Interviewer: A histidine on the target, a MarR family DNA-binding transcriptional regulator from Sphingomonadales, sits where two helices of a 68-residue minibinder meet its surface.

The target sequence is: MTDLDQLSTEFGSLFLRMHRLLDRRMSASGASFARTKLLMYVHRHGPARAADIAELFSLAPRTVTEALDGMERDGLVVREPDARDRRVKRISITPAGKRAIETTEPIRARLVELIFGTLDVQERAQLSGIVEKLAVAVAREEGDAGLACSAPEQG

The starting binder is: MSEAERAFDRAAESDDPQVVLLAAMAAMYYWAALQFAAAGDDEEHDRLMRRGDRTFNRLLRRLEELLQ

Predicted complex (target, then binder):
């Protein structure tokens, strides 16, 4: 593997390892990244239908249903009939669900401190400059290839 | 442990370049999404989560292909 190939792999693998570490720390507190993701959506957009959650995040409906069943069993969400159409169930977060969300941010913030805090001020500036240089190179190649990269609004 | 949680662990042990890249991309989107949630930017959080989920679904499909 060339030095450039190795650098590219190291950049990519760093975030995979950070995500695995985050999820392990959350699991030690009785949470999980997958559950927290759905809870954050329900908290911000609820009361919500399970079908709307699945469509918004391009998730398989069974995956969403299984996660919501577990979260309801654990008291993190509730399902209630819609006031206007009893065949429709809407999902809302509970106080326990909101508390479960709140445990995520301290864990994330601590990991950012532990990992990036190993860098001193000069090293952080150097890293930021290196990332910007790479970002400029990517932007140039996107322009040369005529790529209309997915705009955030295209979803 | 869910099948989704095992996917990132399987990716960390994989020699397949596409598995490694897809997992890294999904993880990067998820990290960014959490940072925007902490900053109170719910719109950007949701956008990045959707990108992460699309990439994660590609990872799951690639992992399934390798089993066949």
């Amino acid at each position: 593997m060339t030095d450039l190939d190795q650098l590219s792999t190291e950049f990519g693998s760093l975030f995979l390892r950070m995500h695995r570490l985050l999820d392990r720390r959350m699991s030690a507190s009785g949470a999980s990244f997958a559950r927290t993701k759905l809870l954050m959506y329900v908290h911000r957009h609820g009361p919500a239908r399970a079908a709307d959650i699945a469509e918004l995040f391009s998730l398989a409906p069974r995956t969403v249903t299984e996660a919501l069943d577990g979260m309801e069993r654990d008291g993190l969400v509730v399902r209630e009939p819609d006031a206007r159409d009893r065949r429709v169930k809407r999902i809302s977060i509970t106080p326990a669900g909101k508390r479960a969300i709140e445990t995520t941010e301290p864990i994330r913030a601590r990991l950012v401190e532990l990992i990036f805090g190993t860098l001193d001020v000069q090293e952080r500036a150097q890293l930021s400059g290196i990332v910007e240089k790479l970002a400029v190179a990517v932007a140039r190649e996107e322009g040369d290839a005529g790529l209309a990269c997915s705009a955030p609004e295209q979803g | 442990m869910s099948e989704a949680e095992r996917a990132f662990d399987r990716a960390a042990e994989s020699d397949d370049p596409q598995v490694v890249l897809l997992a890294a991309m999904a993880a990067m989107y998820y990290w960014a999404a959490l940072q925007f949630a902490a900053a109170g930017d719910d719109e950007e959080h949701d956008r990045l989560m959707r990108r992460g989920d699309r990439t994660f679904n590609r990872l799951l499909r690639r992992l399934e292909e390798l089993l066949q």

What surrounds that histidine?

Designer: Target His19 lies against binder Phe8 on helix 1, and Ala27 and Tyr30 on helix 2. Every structure and binding change here is a computational prediction, not an observation.

Interviewer: Tighter or looser binding after A4Q and E5Q?

Designer: Tighter, by prediction, so this candidate becomes the incumbent, the design that further mutations build on. Neither original helix 1 residue has a steady contact. Gln5 now hydrogen-bonds to target Asp23 and Ser27, while Gln4 only grazes the surface. An amide probably suits Asp23 better than another acid does, though the two mutations aren't separated.

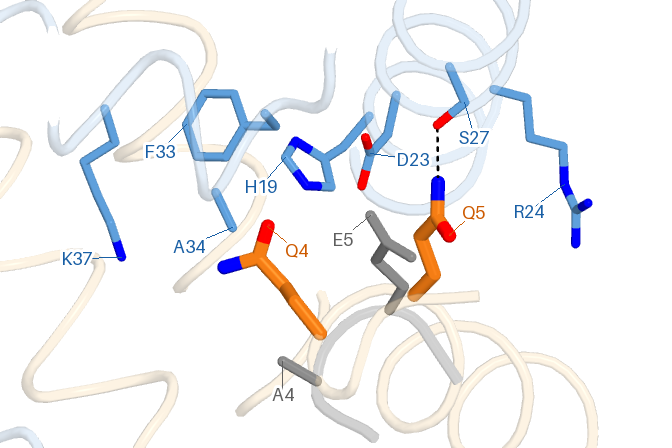
E5Q and A4Q, with old side chains gray, new ones orange, and target residues including Asp23, Ser27 and Phe33 blue. Only one of the repeated predictions is pictured each time, with dashes for its possible hydrogen bonds; the text follows the consensus of the predictions, so the two can differ.

Interviewer: Is Y30M with W31V an upgrade?

Designer: No, a severe predicted downgrade. In the incumbent's helix 2, Tyr30 rests against target His19 and Phe33, and Trp31 nestles among target Phe15, Met18, Leu22 and Val112. The candidate has no reliable binding position, perhaps because smaller side chains leave that largely hydrophobic surface unfilled.

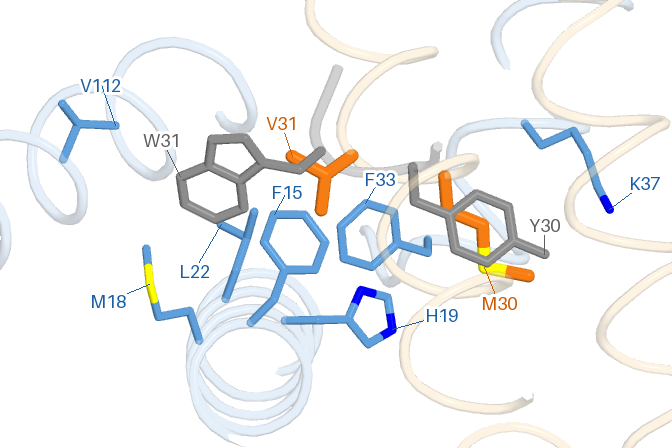
W31V and Y30M, with target Phe15, Met18, His19 and Phe33.

Interviewer: Do you estimate that Q5E with H45F improves, impairs or maintains binding?

Designer: Likely impairs. Glu5 keeps the hydrogen bond to target Ser27 but puts a negative charge beside Asp23. On helix 3, Phe45 leans on target Met40 as the histidine does. I suspect charge repulsion, without ruling out the phenylalanine.

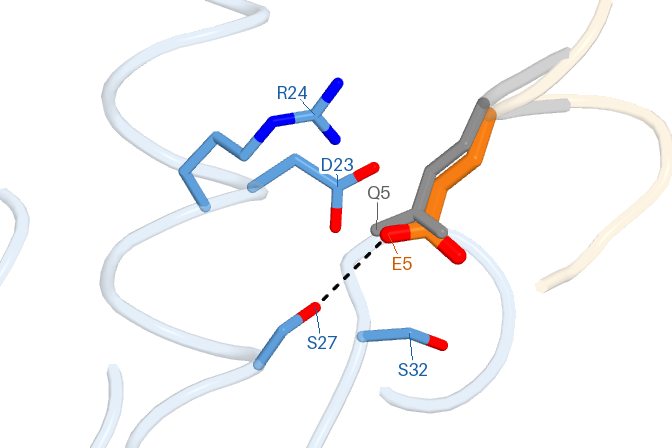
Q5E, with target Asp23, Arg24 and Ser27.

Interviewer: Tighter or looser after W31K?

Designer: Far looser, the model says. Tryptophan's broad ring gives way to a flexible, charged chain, and no dependable complex emerges. Burying a charge among target Phe15, Met18, Leu22 and Val112 is probably costly.

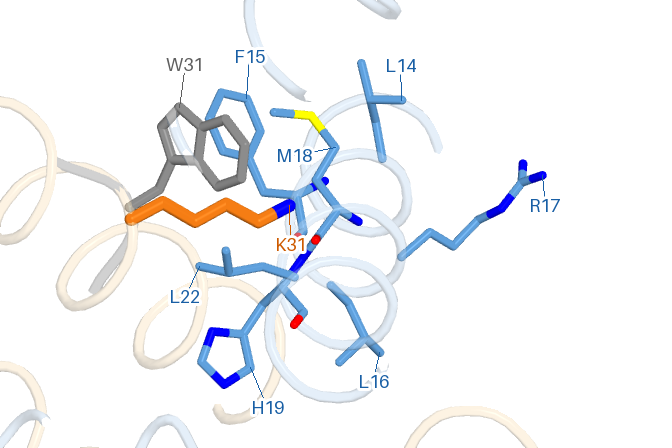
W31K laid onto the earlier design's pose, with target Phe15, Met18 and Leu22.

Interviewer: Is D42N an upgrade?

Designer: More of a sidegrade in the prediction, so the incumbent stays. Asp42, on helix 3, lies against target Arg44 and shares a backbone hydrogen bond with it. Asn42 loses the bond but keeps the packing, suggesting that charge here is dispensable.

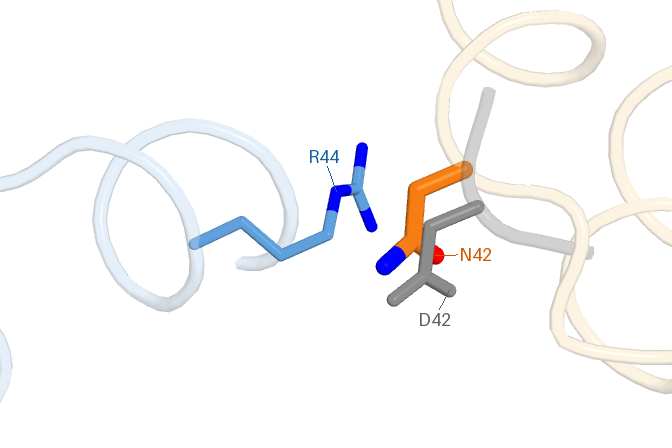
D42N, with target Arg44.

Interviewer: What's your estimate for D9L with D46N?

Designer: It likely impairs binding greatly. Asp9 on helix 1 forms salt bridges with target Arg20 and Arg24, while Asp46 on helix 3 pairs with target Arg44 and hydrogen-bonds to the target's His45. With both acids gone, the binder can't be placed confidently. Lost charge pairing at either site could be responsible.

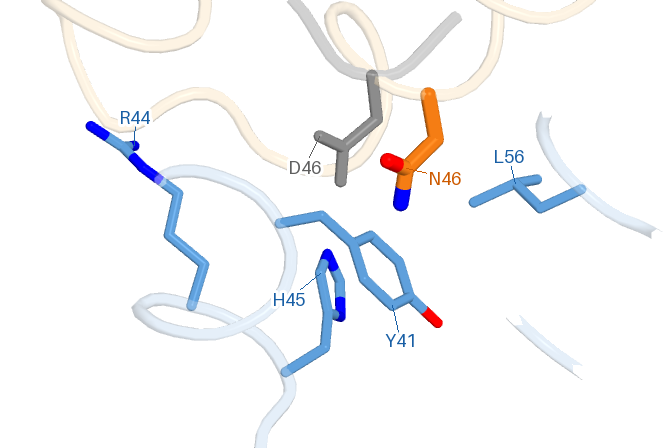
D46N, with target Tyr41, Arg44 and His45.

Interviewer: Does Y30S make binding tighter or looser?

Designer: Much looser, as computed. The tyrosine ring covers target His19 and Phe33, whereas serine leaves the docking uncertain. It is presumably too short to reach those rings.

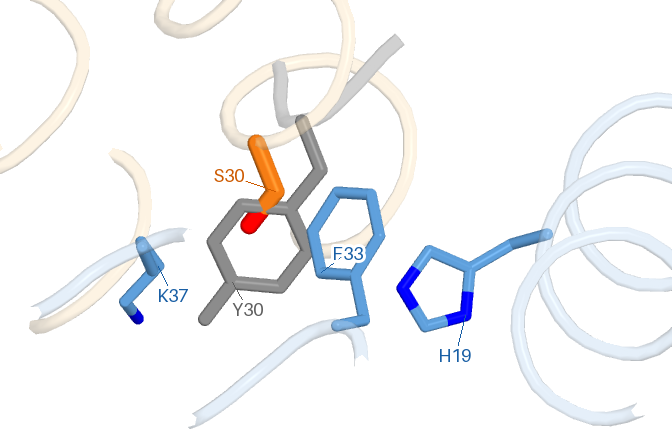
Y30S, with target His19, Phe33 and Lys37.

Interviewer: Is Q5E with W31Y an upgrade?

Designer: No, a large modelled downgrade, with no trustworthy bound arrangement. Tyrosine is aromatic, but smaller than tryptophan, and brings a hydroxyl toward the hydrophobic patch around target Phe15. Glu5 may also repel target Asp23, so I can't blame tyrosine alone.

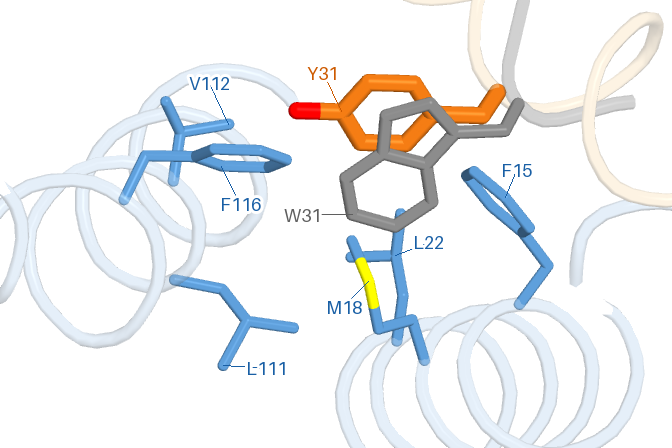
W31Y, with target Phe15, Met18, Leu22 and Val112.

Interviewer: Would Q4K improve, impair or maintain binding?

Designer: Likely impair it, badly. Gln4 merely brushes target His19, Phe33, Ala34 and Lys37, yet lysine leaves the binder without a convincing placement. Repulsion from Lys37 is possible, but such faint contacts don't explain so large an effect.

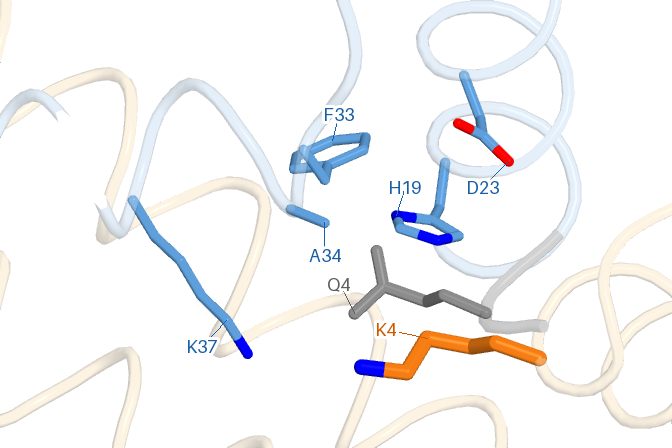
Q4K, with target His19, Phe33, Ala34 and Lys37.

Interviewer: Tighter or looser with F8L and D9E?

Designer: Predicted looser. Phe8 spans target Leu16, His19 and Arg20, while leucine retains only Leu16. Glu9 keeps its charge but hardly meets target Arg20 and Arg24, where aspartate makes salt bridges. Shape and reach seem to matter, though either mutation could drive the loss.

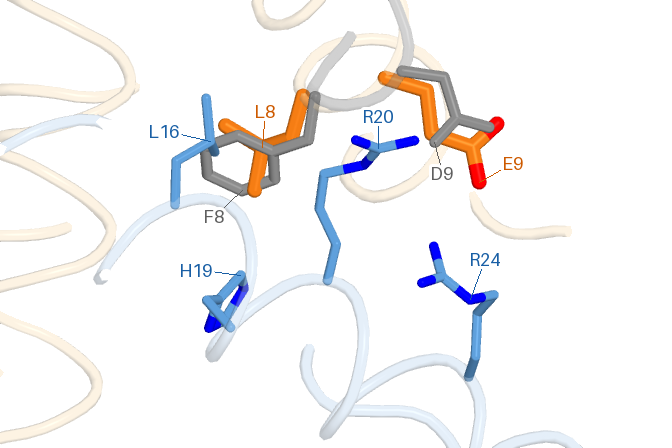
F8L and D9E, with target Leu16, His19, Arg20 and Arg24.

Interviewer: Is F8Y an upgrade?

Designer: No, a steep computed downgrade. Adding just a hydroxyl leaves the complex poorly defined. Phenylalanine's seat against target Leu16, His19 and Arg20 may have no room for a polar tip.

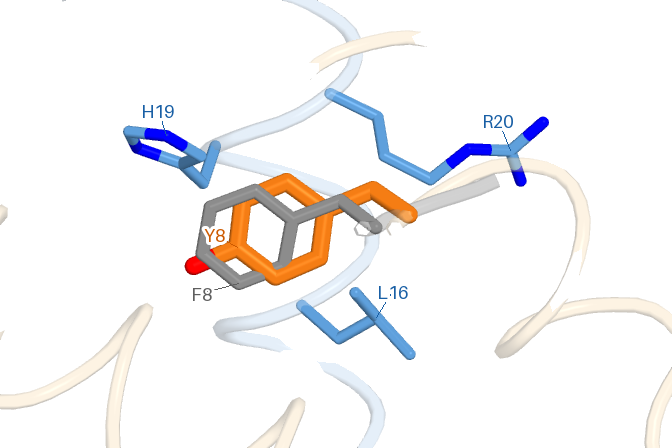
F8Y, with target Leu16, His19 and Arg20.

Interviewer: What do you expect from S2T with L21E?

Designer: It likely improves binding, and both mutations join the incumbent. Neither old residue touches the target steadily. Thr2, in the opening loop, skims target Ser32, while Glu21 on helix 2 still has no lasting contact. Binder Ala27 gains packing against target Leu16, but these contacts don't clearly explain the improvement.

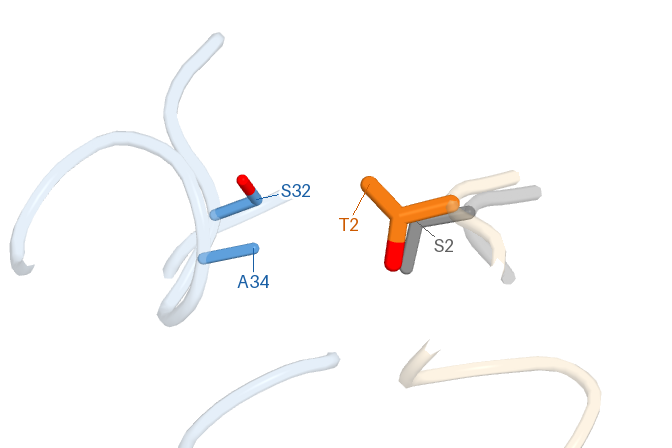
S2T, with target Ser32 and Ala34.

Interviewer: Tighter or looser after H45S?

Designer: Tighter in the model, making this the new incumbent. Serine gives up the histidine's packing against target Met40 but keeps a hydrogen bond to Arg44. Binder Asp42 gains a salt bridge to that arginine, and Trp31 reaches target Arg108. A small polar residue may let helix 3 settle more favorably.

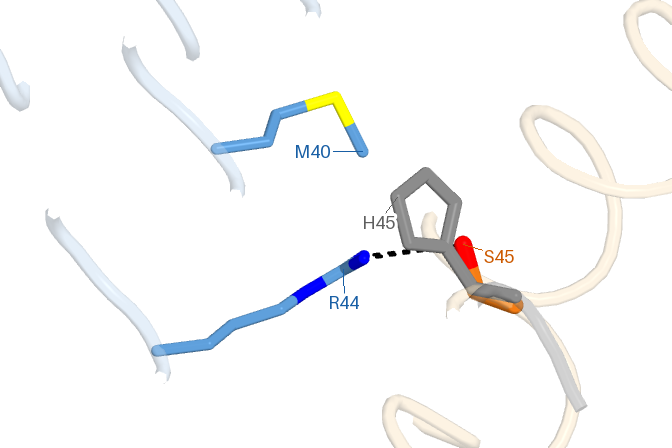
H45S, with target Met40 and Arg44.

Interviewer: Is R10E with D41N an upgrade?

Designer: A predicted sidegrade, and neither is kept. Position 10 on helix 1 and position 41 in a loop have no stable target contact before or after. Binder Trp31 loses touch with target Arg108, which suggests that contact matters little.

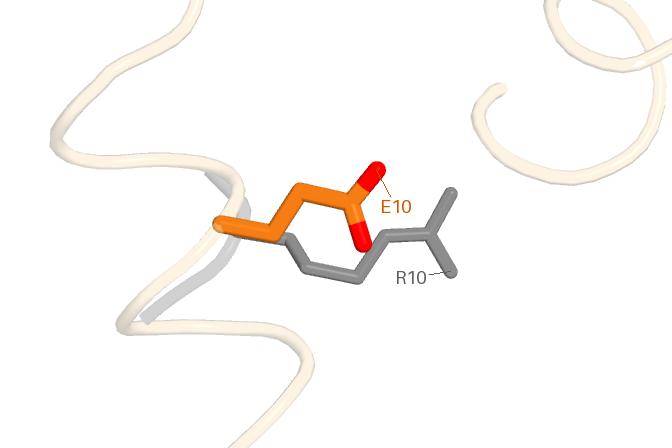
R10E, with no target residue near enough to draw.

Interviewer: And your estimate for D9A with A27I?

Designer: It likely impairs binding severely. Ala9 loses the salt bridge to target Arg20. Ile27 adds target Phe15 to alanine's Leu16 and His19 contacts, but binder Tyr30 comes off His19, and Trp31 comes off Phe15 while gaining a hydrogen bond to His19. Crowding, the missing charge, or both could be responsible.

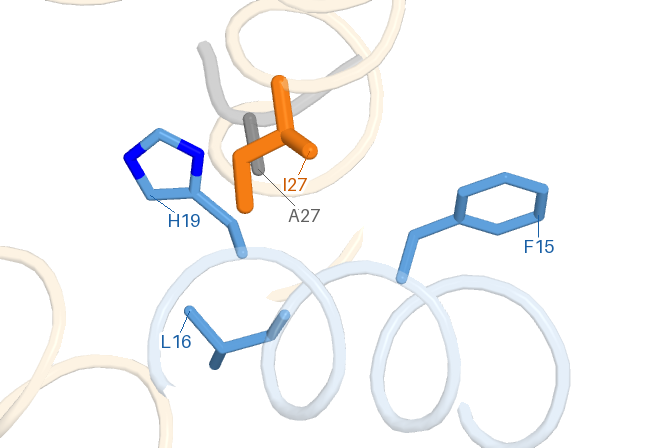
A27I, with target Phe15, Leu16 and His19.

Interviewer: Tighter or looser with A27L and E44D?

Designer: Far looser by prediction, with no credible docking. Ala27 fits against target Leu16 and His19, whereas binder Glu44 on helix 3 has no steady partner on the target. Leucine's bulk is the likelier cause, though it isn't isolated.

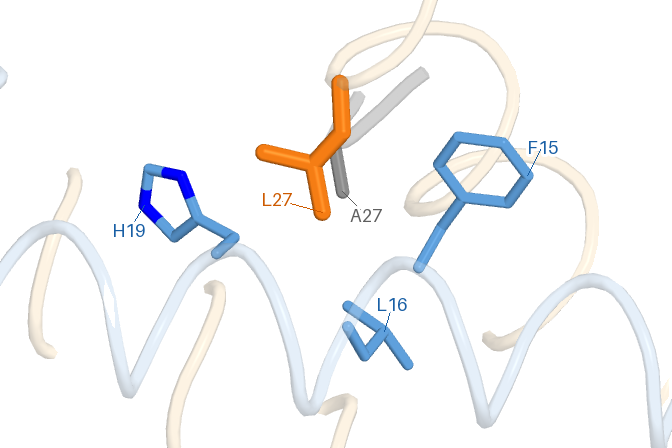
A27L, with target Phe15, Leu16 and His19.

Interviewer: Is R50H an upgrade?

Designer: More of a sidegrade, as modelled, so arginine stays. Arg50 on helix 3 lies against target Leu56 and Gly155, while histidine only grazes Leu56. That packing apparently contributes little.

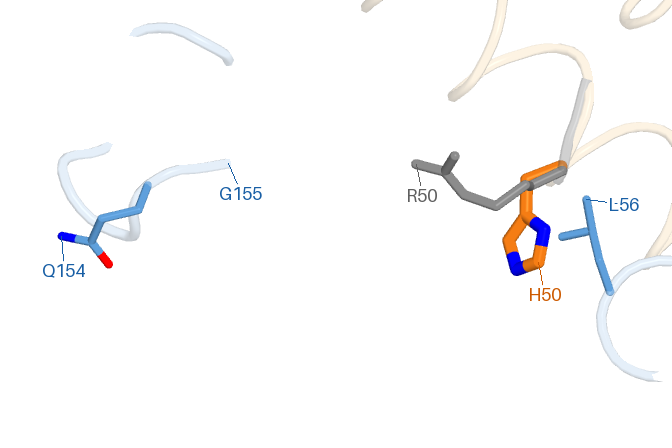
R50H, with target Leu56, Gln154 and Gly155.

Interviewer: Where does that leave the design?

Designer: The best overall carries S2T, A4Q, E5Q, L21E and H45S. It is predicted to bind far better than the start, through a confidently modelled interface.

Its sequence is: MTEQQRAFDRAAESDDPQVVELAAMAAMYYWAALQFAAAGDDEESDRLMRRGDRTFNRLLRRLEELLQ

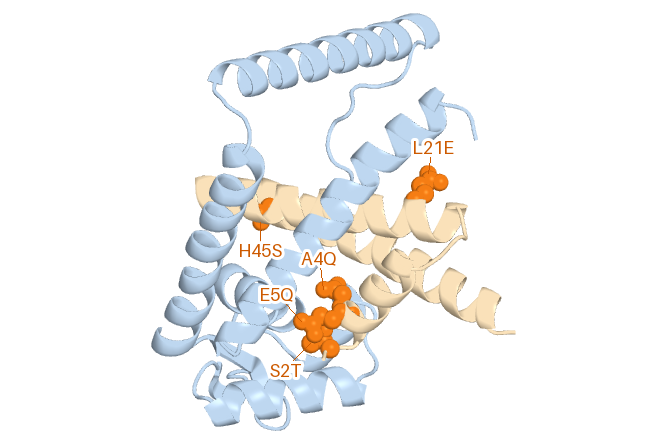
The whole final complex, with the target pale blue, the binder pale orange, and side chains that differ from the start as orange spheres.

Interviewer: What does this target want from a binder?

Designer: The predictions favor an aromatic core: binder Phe8 against target Leu16, His19 and Arg20, Tyr30 against His19 and Phe33, and Trp31 among Phe15, Met18 and Leu22. A single substitution at each sharply weakens predicted binding.

Around that core, they favor neutral Gln5 beside target Asp23 and Ser27, and small, polar Ser45 beside target Arg44. Compact Ala27 also looks worth keeping, as do Asp9 and Asp46 facing target Arg20 and Arg44, although the evidence for positions 5, 9, 27 and 46 comes from paired mutations. Binder positions 42 and 50 appear more forgiving.

They argue against lysine at 4 or 31, a hydroxyl on Phe8 and shrinking the aromatics, and more tentatively against an acid at 5 or extra bulk at 27.